A nanobody against a gammaproteobacterial transglutaminase-like protein

The surface that the nanobody covered on its target, a transglutaminase-like domain-containing protein from Gammaproteobacteria, ran from a helix and the turn after it, across a hydrophobic patch, to a loop and neighbouring strands rich in arginine. CDR3 made most of the contacts, with CDR1 near the end of the helix and CDR2 over the strands.

Target sequence: MKAVQLFGALLLGLLLISPANSSEYAQTVSGWRSYENVAGWLKRNFSFSRSRQKVIQERLRKQGPAGLLVRSPENLFRQKKGYCGDSVNFAQDALNRIDPAYNARPVFIRNRQGPTNHWVTAFEHDDKLYILDYGVGRNWSAMAGIHGPYESLDNYRDFLATLKLRKFEVDRVFFRNMPGEED

Starting nanobody, a 126-residue VHH: EVQLVESGGGLVQAGDSLRLSCTASGRTFSTYDMAWFRQAPGKEREFVSVIYWAEGGTDYADSVRGRFSISADSAKNTVYLQMNSLKPEDTAVYYCAVNPLGFLYSPRNVEGYDHWGQGTQVTVSS

The two are predicted to dock like this:
């Protein structure tokens, strides 16, 4: 009789301990219903960090692509600052937590004109491709949000080619995994 | 310690071809973007071509597209620029360069390149 009651209490304690380790990020995302929650959170909360980008530049100079870091989704959620890779890693993780069928993946946009390339997150919905762009800088802040539907990345590239963005001319658009490690 | 050495320049006539080579030493650069730039007298250094060694693919300045071809040999740590149908406007010093910042910086941005060769002269007479 006492041993069964102790066993029942241990089972409850084990279950409570396991759920109690969930991060604030994971708990928040569990309440999100769609890609619109991810886009809205990034628009309201995420900002560019020049110091973070400088760290990434120095690592890339020393180690090449293997020196790349991306902030873990939990750390980005808490810190709210980073570079383009940080925001894309967050978006793909959050999207895939909401619905694995989104099959969210990083996309690299090579810029033929101007100083910098751009990164976005692609996801699948209703058998179409959509782009989540968090928007950074004067040109890209107007691009913040959800774009699509598209049949493929080529259709998205064609859309980008019609834009009259300052210091931007699309070259290539392709799926590209983030090398390096989370920090 | 890192060194880029260009070769293959010379004096040619319009319509001729040349093949430039750039050999890297001191470390392997097969994970970087490698590019050719050129500088004519009194002009700014301008982008010619890039090879994205790790991801694959190439790009060209509009003025050379269809005439120039970039390629690489990873076993020799060497990048080539095949220049066909040369014009007097192609006269310049050609530089090989390495961009470790391709994740962030556009390949046409000269500020992303931290190692440059000494250059090789190409002169195209009419």
């Amino acid at each position: 009789m006492k041993a069964v009651q102790l066993f029942g209490a241990l089972l409850l304690g084990l279950l409570l301990i396991s759920p109690a380790n969930s991060s604030e990020y994971a708990q928040t995302v569990s309440g999100w219903r769609s890609y619109e929650n991810v886009a809205g959170w990034l628009k309201r909360n995420f900002s560019f960090s020049r110091s973070r980008q400088k760290v990434i530049q120095e690592r890339l100079r020393k180690q090449g692509p293997a020196g790349l870091l991306v902030r873990s989704p939990e750390n980005l959620f808490r810190q709210k600052k980073g570079y383009c890779g940080d925001s894309v890693n967050f978006a793909q993780d959050a999207l895939n937590r909401i619905d694995p069928a989104y099959n969210a993946r990083p996309v690299f946009i090579r810029n033929r004109q101007g100083p910098t390339n751009h990164w976005v997150t692609a996801f699948e919905h209703d058998d179409k491709l959509y782009i989540l762009d968090y928007g950074v800088g004067r040109n890209w802040s107007a691009m913040a949000g959800i774009h699509g539907p598209y049949e493929s990345l080529d259709n998205y590239r064609d859309f980008l080619a019609t834009l009259k963005l300052r210091k931007f001319e699309v070259d290539r658009v392709f799926f590209r995994n983030m090398p390096g490690e989370e920090d | 310690e890192v060194q880029l050495v260009e070769s293959g320049g010379g004096l040619v006539q319009a319509g001729d071809s040349l093949r430039l080579s750039c050999t890297a030493s001191g470390r392997t650069f097969s994970t970087y973007d490698m590019a050719w730039f050129r500088q004519a007298p009194g002009k700014e250094r301008e982008f010619v071509s890039v090879i994205y060694w790790a991801e694959g693919g190439t790009d060209y300045a509009d003025s050379v597209r269809g005439r120039f071809s970039i390629s690489a040999d990873s076993a020799k740590n060497t990048v080539y620029l095949q220049m066909n149908s040369l014009k007097p406007e192609d006269t310049a010093v050609y530089y090989c360069a390495v961009n470790p910042l391709g994740f962030l910086y556009s390949p046409r941005n000269v500020e992303g390149y931290d190692h440059w060769g000494q250059g090789t002269q190409v002169t195209v007479s009419s």

All structures here were computed, and every statement about binding is a prediction from a modelled interface rather than a measurement. Residues are numbered sequentially along each chain, without an antibody numbering scheme. A script chose the mutations, all in the binder, and each step was built on the running best and compared with it.

Step 1 changed Ser106 to Asp in CDR3. The serine lay against target Asn111 and shared a backbone hydrogen bond with target Pro115. The variant was predicted to bind far more loosely than the running best. No reliable pose emerged, perhaps because a charged side chain fitted poorly so close to the target loop.

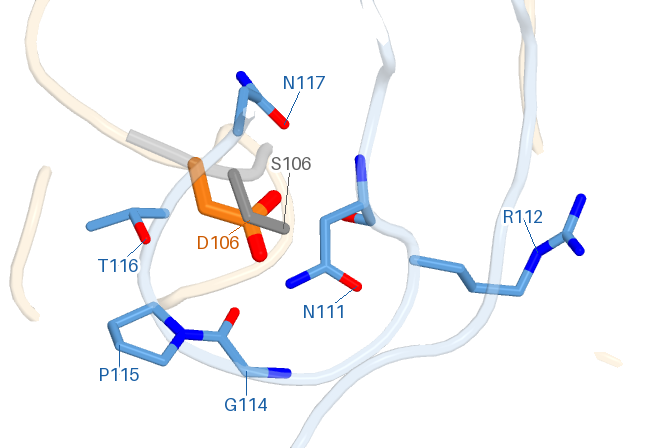
Ser106 to Asp, overlaid on the earlier pose near target Asn111 and Pro115, with the old side chain gray, the new one orange and target residues blue. In every panel, a dashed line is a polar contact in that particular model; the text follows the consensus of the predictions, so the two can differ.

Step 2 changed Pro107 to Gly. The proline only grazed target Arg110, Asn111 and Asn117. The glycine form was predicted to perform better against the target and became the running best. Gly107 made no lasting contact, so the benefit may have come from freeing the backbone and letting its neighbours settle against the target loop.

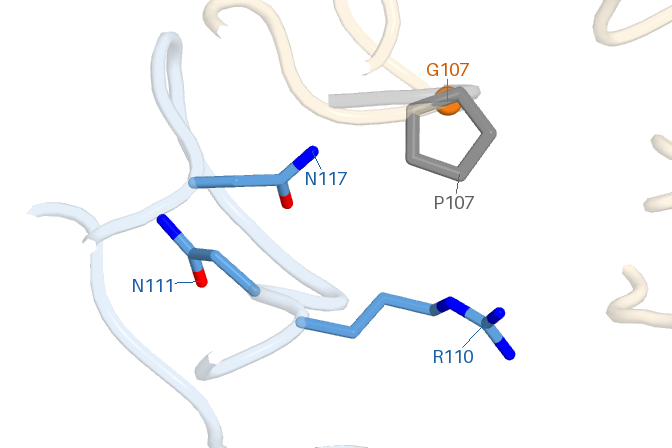
Pro107 to Gly, with target Arg110, Asn111 and Asn117.

Step 3 changed Tyr105 to Phe. The tyrosine hydrogen-bonded to target Gln57 and, through its backbone, to Asn117. The variant was predicted to bind about as well and was not kept. Phe105 lost the Gln57 bond, kept the backbone bond and rested on target Thr116, suggesting that the hydroxyl was dispensable.

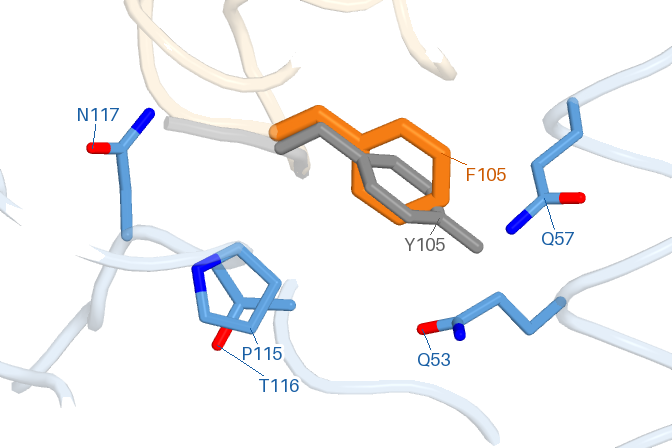
Tyr105 to Phe, with target Gln57, Thr116 and Asn117.

Step 4 changed Pro100 to Ala, at a CDR3 position that leaned on Arg61 of the target helix. With alanine, the modelled association seemed to deteriorate. Ala100 merely brushed target Leu60 and Gly64. The proline ring probably supplied both contact surface and a useful restraint on the loop.

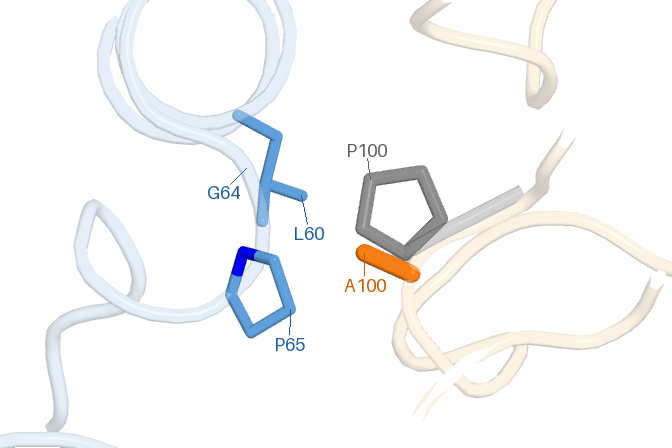
Pro100 to Ala, the old binder overlaid on the new pose, with target Leu60, Gly64 and Pro65.

Step 5 changed Leu104 to Lys. The leucine sat against target Leu60 and Tyr83, its backbone paired with that of Asn117. For predicted binding, the mutation was severely detrimental. The complex could not be modelled with confidence, plausibly because lysine brought a charge into a hydrophobic site.

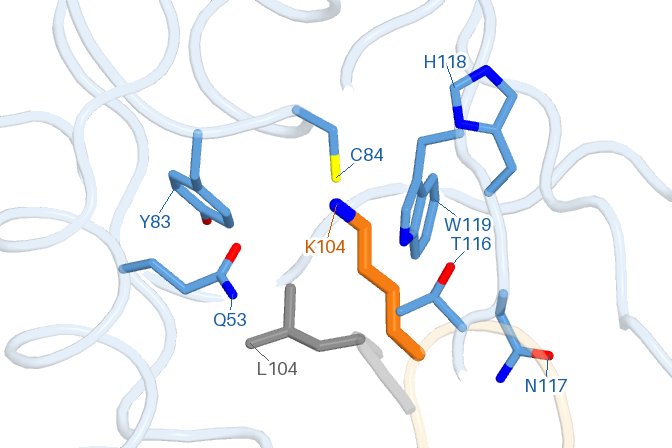
Leu104 to Lys, overlaid on the earlier pose, with target Gln53, Tyr83 and Asn117.

Step 6 changed Gly57 to Trp in CDR2, where the glycine had only a glancing contact with target Arg172. Predicted binding was on par with the running best, which stayed unchanged. Trp57 covered target Arg172 and Phe174, and binder Asp33 gained a salt bridge to target Arg110. However, binder Gly56 lost its hydrogen bond to Arg172, and binder Ser106 switched its bond from the backbone of target Gly114 to that of Asn111. Gains and losses may have cancelled.

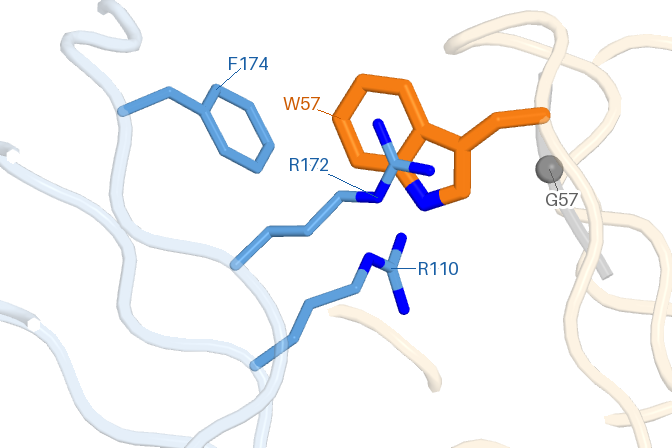
Gly57 to Trp, with target Arg110, Arg172 and Phe174.

Step 7 changed Arg108 to Tyr. The arginine lay along target Arg112 and hydrogen-bonded to its backbone, despite their like charges. The tyrosine form was expected to perform worse against the target. Tyr108 contacted target Asn111 and Arg112 without that bond, while binder Asn109 lost its hold on target Pro115 and Ser106 again switched partners. Removing the repulsion apparently did not make up for a weaker grip on the loop.

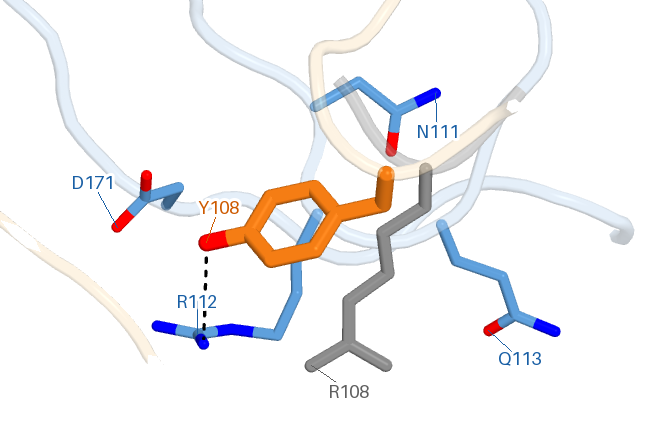
Arg108 to Tyr, with target Asn111, Arg112 and Gln113.

Step 8 changed Ser106 to Glu. In the running best, the serine touched target Asn111 and hydrogen-bonded to the backbones of Gly114 and Pro115. The variant was predicted to bind much worse. It had no dependable pose, and glutamate's extra reach seemed no more suitable here than aspartate.

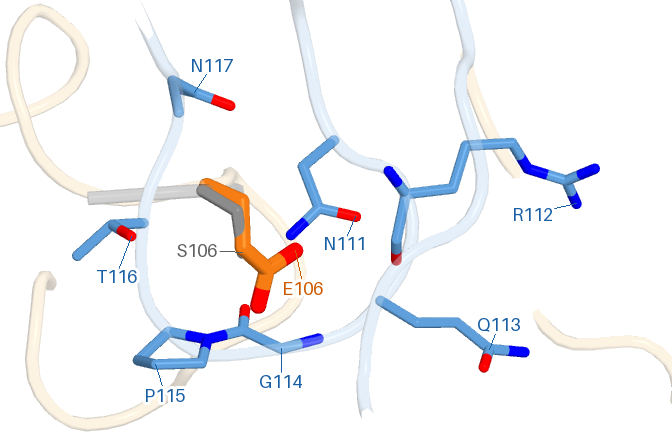
Ser106 to Glu, with target Asn111, Gly114 and Pro115.

Step 9 combined Phe103 to Tyr, Ser106 to Leu, Arg108 to Gln and Asn109 to Met. Phe103 nestled among target Pro65, Leu68, Trp119, Arg176 and Pro179, and the other three held the target loop between Asn111 and Pro115. With these mutations, the modelled association seemed to deteriorate sharply. No convincing pose remained. Several anchors had changed together, so none could be blamed individually.

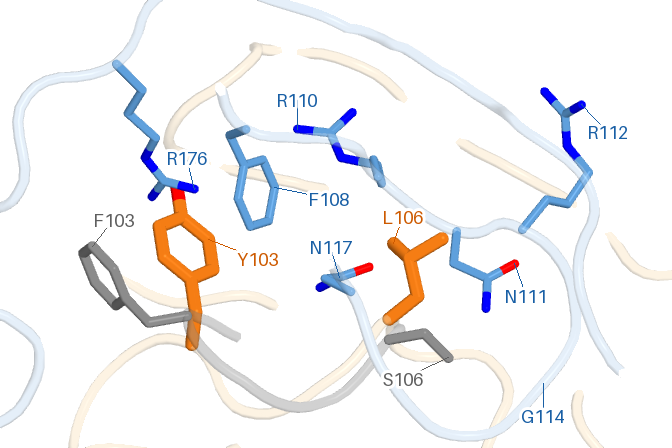
Phe103 to Tyr and Ser106 to Leu, overlaid on the earlier pose, with target Phe108, Asn111, Gly114 and Arg176.

Step 10 changed Leu101 to Trp. The leucine rested on Gln57, Leu60 and Arg61 of the target helix. As far as predicted binding went, this was highly detrimental. The model gave no trustworthy placement, possibly because the double ring was too bulky to lie against that face of the helix.

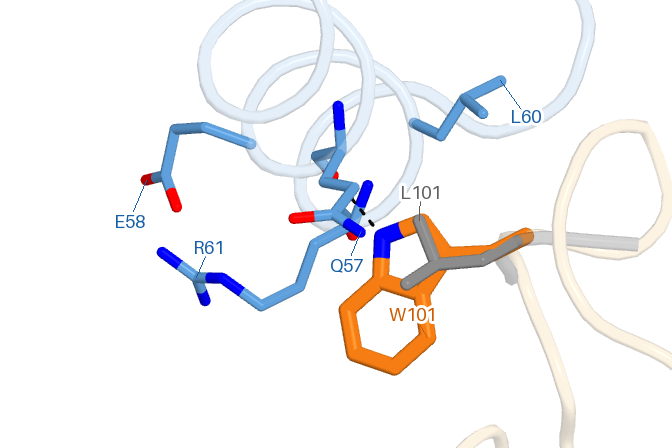
Leu101 to Trp, with target Gln57, Leu60 and Arg61.

Step 11 changed Ser106 to Tyr, again at the serine beside target Asn111, Gly114 and Pro115. This binder was computed to be far looser than the running best, and its position was uncertain. Since a neutral ring fared as poorly as two acids, lack of room seemed a better common explanation than charge.

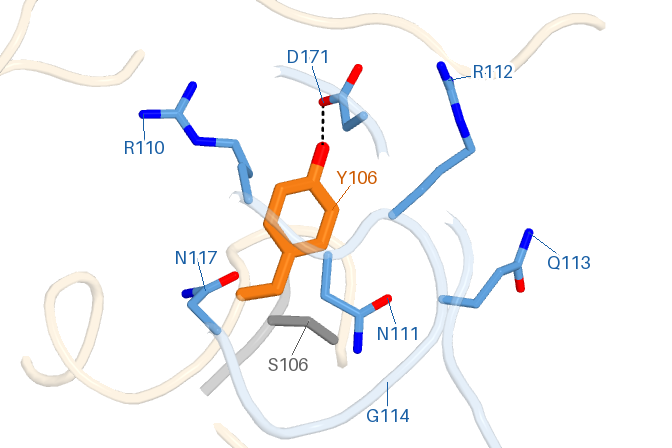
Ser106 to Tyr, with target Asn111, Arg112 and Gly114.

Step 12 changed Pro100 to Asp, replacing the ring that lay against target Arg61. The aspartate form was predicted to perform far worse. No firm pose was found, despite the chance of pairing with that arginine. Like alanine, aspartate lacked proline's rigidity, and it may also have been costly to bury near target Leu60.

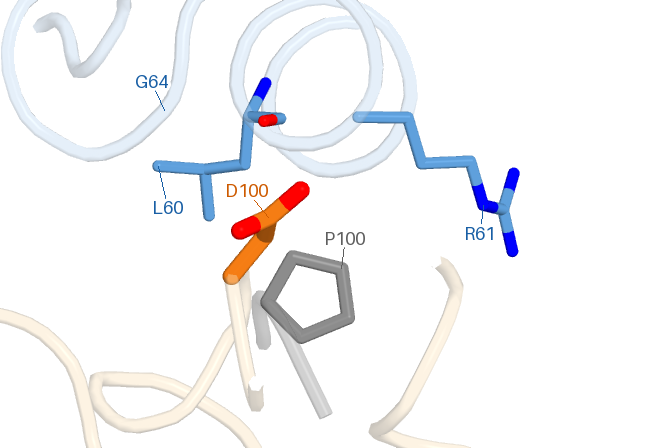
Pro100 to Asp, with target Leu60, Arg61 and Gly64.

Step 13 changed Leu104 to Phe, at the position facing target Leu60 and Tyr83. The variant was predicted to bind better and became the running best. Phe104 kept those contacts and the backbone bond with target Asn117, and also reached Gln53, Ile56 and Gln57. The broad ring probably filled the space between the helix and Tyr83 more completely.

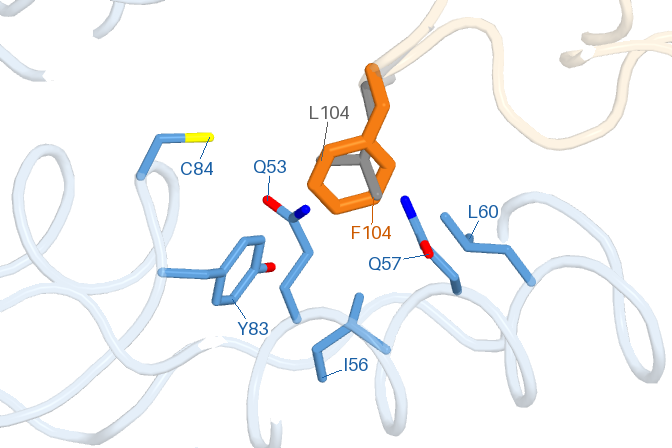
Leu104 to Phe, with target Gln53, Ile56, Gln57, Leu60 and Tyr83.

Step 14 changed Ala54 to Glu, at a CDR2 position with no persistent target contact. With glutamate, the modelled association seemed to hold, and the running best was unchanged. Glu54 formed a salt bridge with target Arg176, while binder Arg27 lost a hydrogen bond to the backbone of target Arg61. A salt bridge at the rim may have added little, since water competes for both charges.

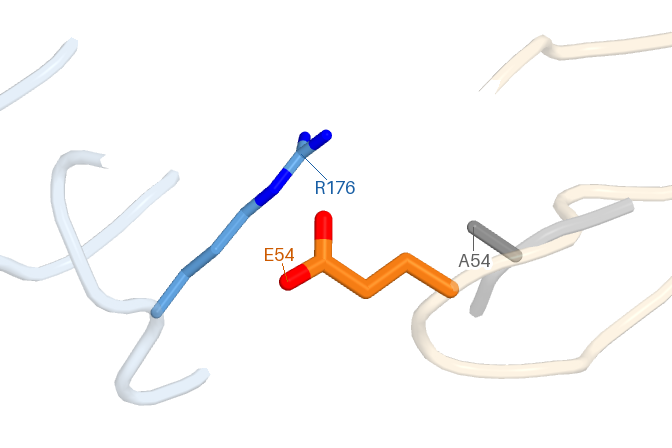
Ala54 to Glu, with target Arg176.

Step 15 combined Tyr52 to Ser, Gly102 to Trp, Phe103 to Ile and Tyr105 to Arg. Tyr52 lay on target Arg110, the backbones of Gly102 and Tyr105 bonded to target Asn117, and Phe103 contacted target Leu68, Tyr83, Gly85, Trp119 and Met178. For predicted binding, the set was strongly detrimental. It yielded no credible pose. Crowding at position 102 or the loss of aromatic packing could have contributed, but the effects were not separable.

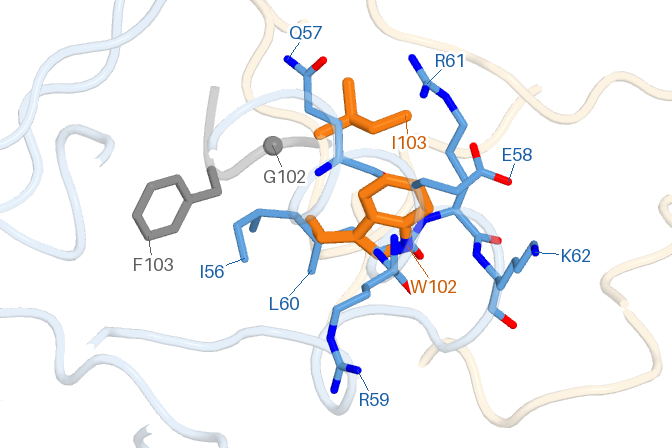
Phe103 to Ile and Gly102 to Trp, overlaid on the earlier pose, with the target helix from Ile56 to Lys62.

Step 16 changed Phe104 to Met. The ring touched target Gln53, Ile56, Gln57, Leu60 and Tyr83. The variant was predicted to be much looser than the running best. Met104 reached the same residues, although binder Arg27 and Pro100 both lost contact with target Arg61. The contacts hardly explained so large a drop, but a flexible chain may have filled the site less snugly than a flat ring.

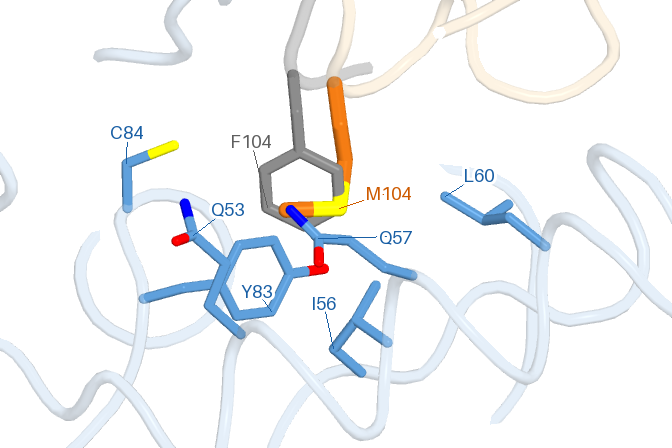
Phe104 to Met, with target Gln53, Ile56, Gln57, Leu60 and Tyr83.

Step 17 combined Trp53 to Leu, Ala54 to Glu, Leu101 to Phe and Tyr105 to Phe. The first two positions had no stable target contact, Leu101 lay on target Gln57, Leu60 and Arg61, and the backbone of Tyr105 bonded to target Asn117. This form was predicted to perform better, and all four mutations entered the running best. Leu53 stayed clear of the target, Glu54 paired with target Arg176, and both phenylalanines kept their predecessors' contacts. Binder Pro100 shifted from target Arg61 toward Gly64, and Phe103 picked up target Pro179. Glu54 and Phe105 had each seemed neutral alone, but the other two were never isolated, so the gain could not be assigned to one mutation.

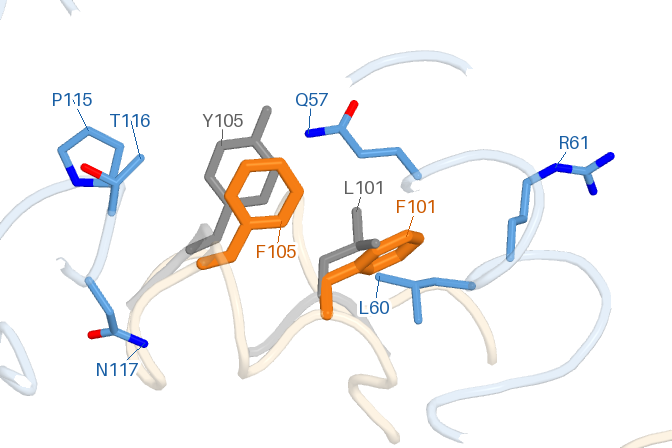
Leu101 to Phe and Tyr105 to Phe, with target Gln57, Leu60, Arg61 and Asn117.

Step 18 changed Pro100 to Ala in this new background, where the proline touched target Leu60, Gly64 and Pro65. The variant was predicted to bind worse. Ala100 retained only Pro65, and binder Arg27, Thr31 and Phe103 lost contacts with target Lys62, Pro65 and Tyr83, respectively. These wider losses suggested that the proline helped to position CDR1 as well as CDR3.

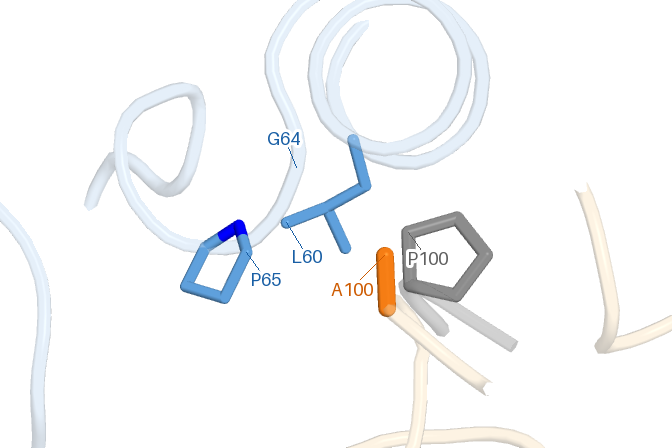
Pro100 to Ala, with target Leu60, Gly64 and Pro65.

The best design overall came from step 17 and carried Trp53 to Leu, Ala54 to Glu, Leu101 to Phe, Leu104 to Phe, Tyr105 to Phe and Pro107 to Gly. It was predicted to bind far better than the starting nanobody, with a confidently modelled interface.

Final sequence: EVQLVESGGGLVQAGDSLRLSCTASGRTFSTYDMAWFRQAPGKEREFVSVIYLEEGGTDYADSVRGRFSISADSAKNTVYLQMNSLKPEDTAVYYCAVNPFGFFFSGRNVEGYDHWGQGTQVTVSS

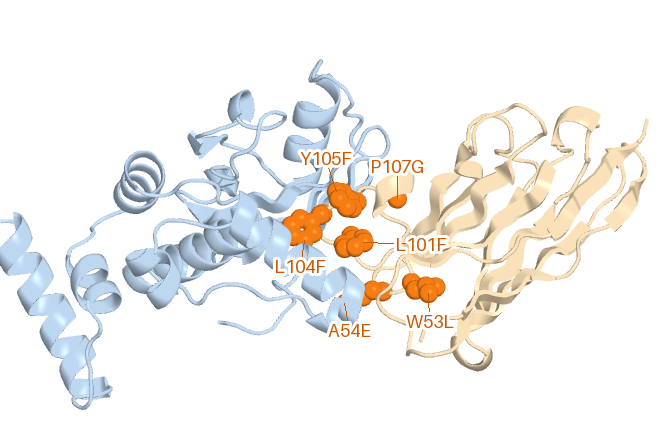
The whole final complex, with the target pale blue, the binder pale orange and side chains differing from the start as orange spheres.

Against this target, the predictions favored a hydrophobic CDR3 core held by backbone hydrogen bonds to target Pro115, Asn117 and Trp119. Binder position 104 did best with phenylalanine between the helix and target Tyr83, and position 100 with proline at the end of the helix. Position 101 accommodated leucine or phenylalanine. Phe103 occupied the patch around target Leu68, Trp119 and Met178, though it was never varied alone. Along the target loop, the models preferred a small serine at binder position 106, glycine over proline at 107 and arginine over tyrosine at 108, while 105 accepted either tyrosine or phenylalanine. Binder Asp33, Glu54, Glu55 and Asp59 complemented target Arg110, Arg112 and Arg176, but an added salt bridge alone brought no clear predicted gain. The changes to avoid, by these predictions, were larger side chains at 106, tryptophan at 101, lysine or methionine at 104, and alanine or aspartate in place of Pro100.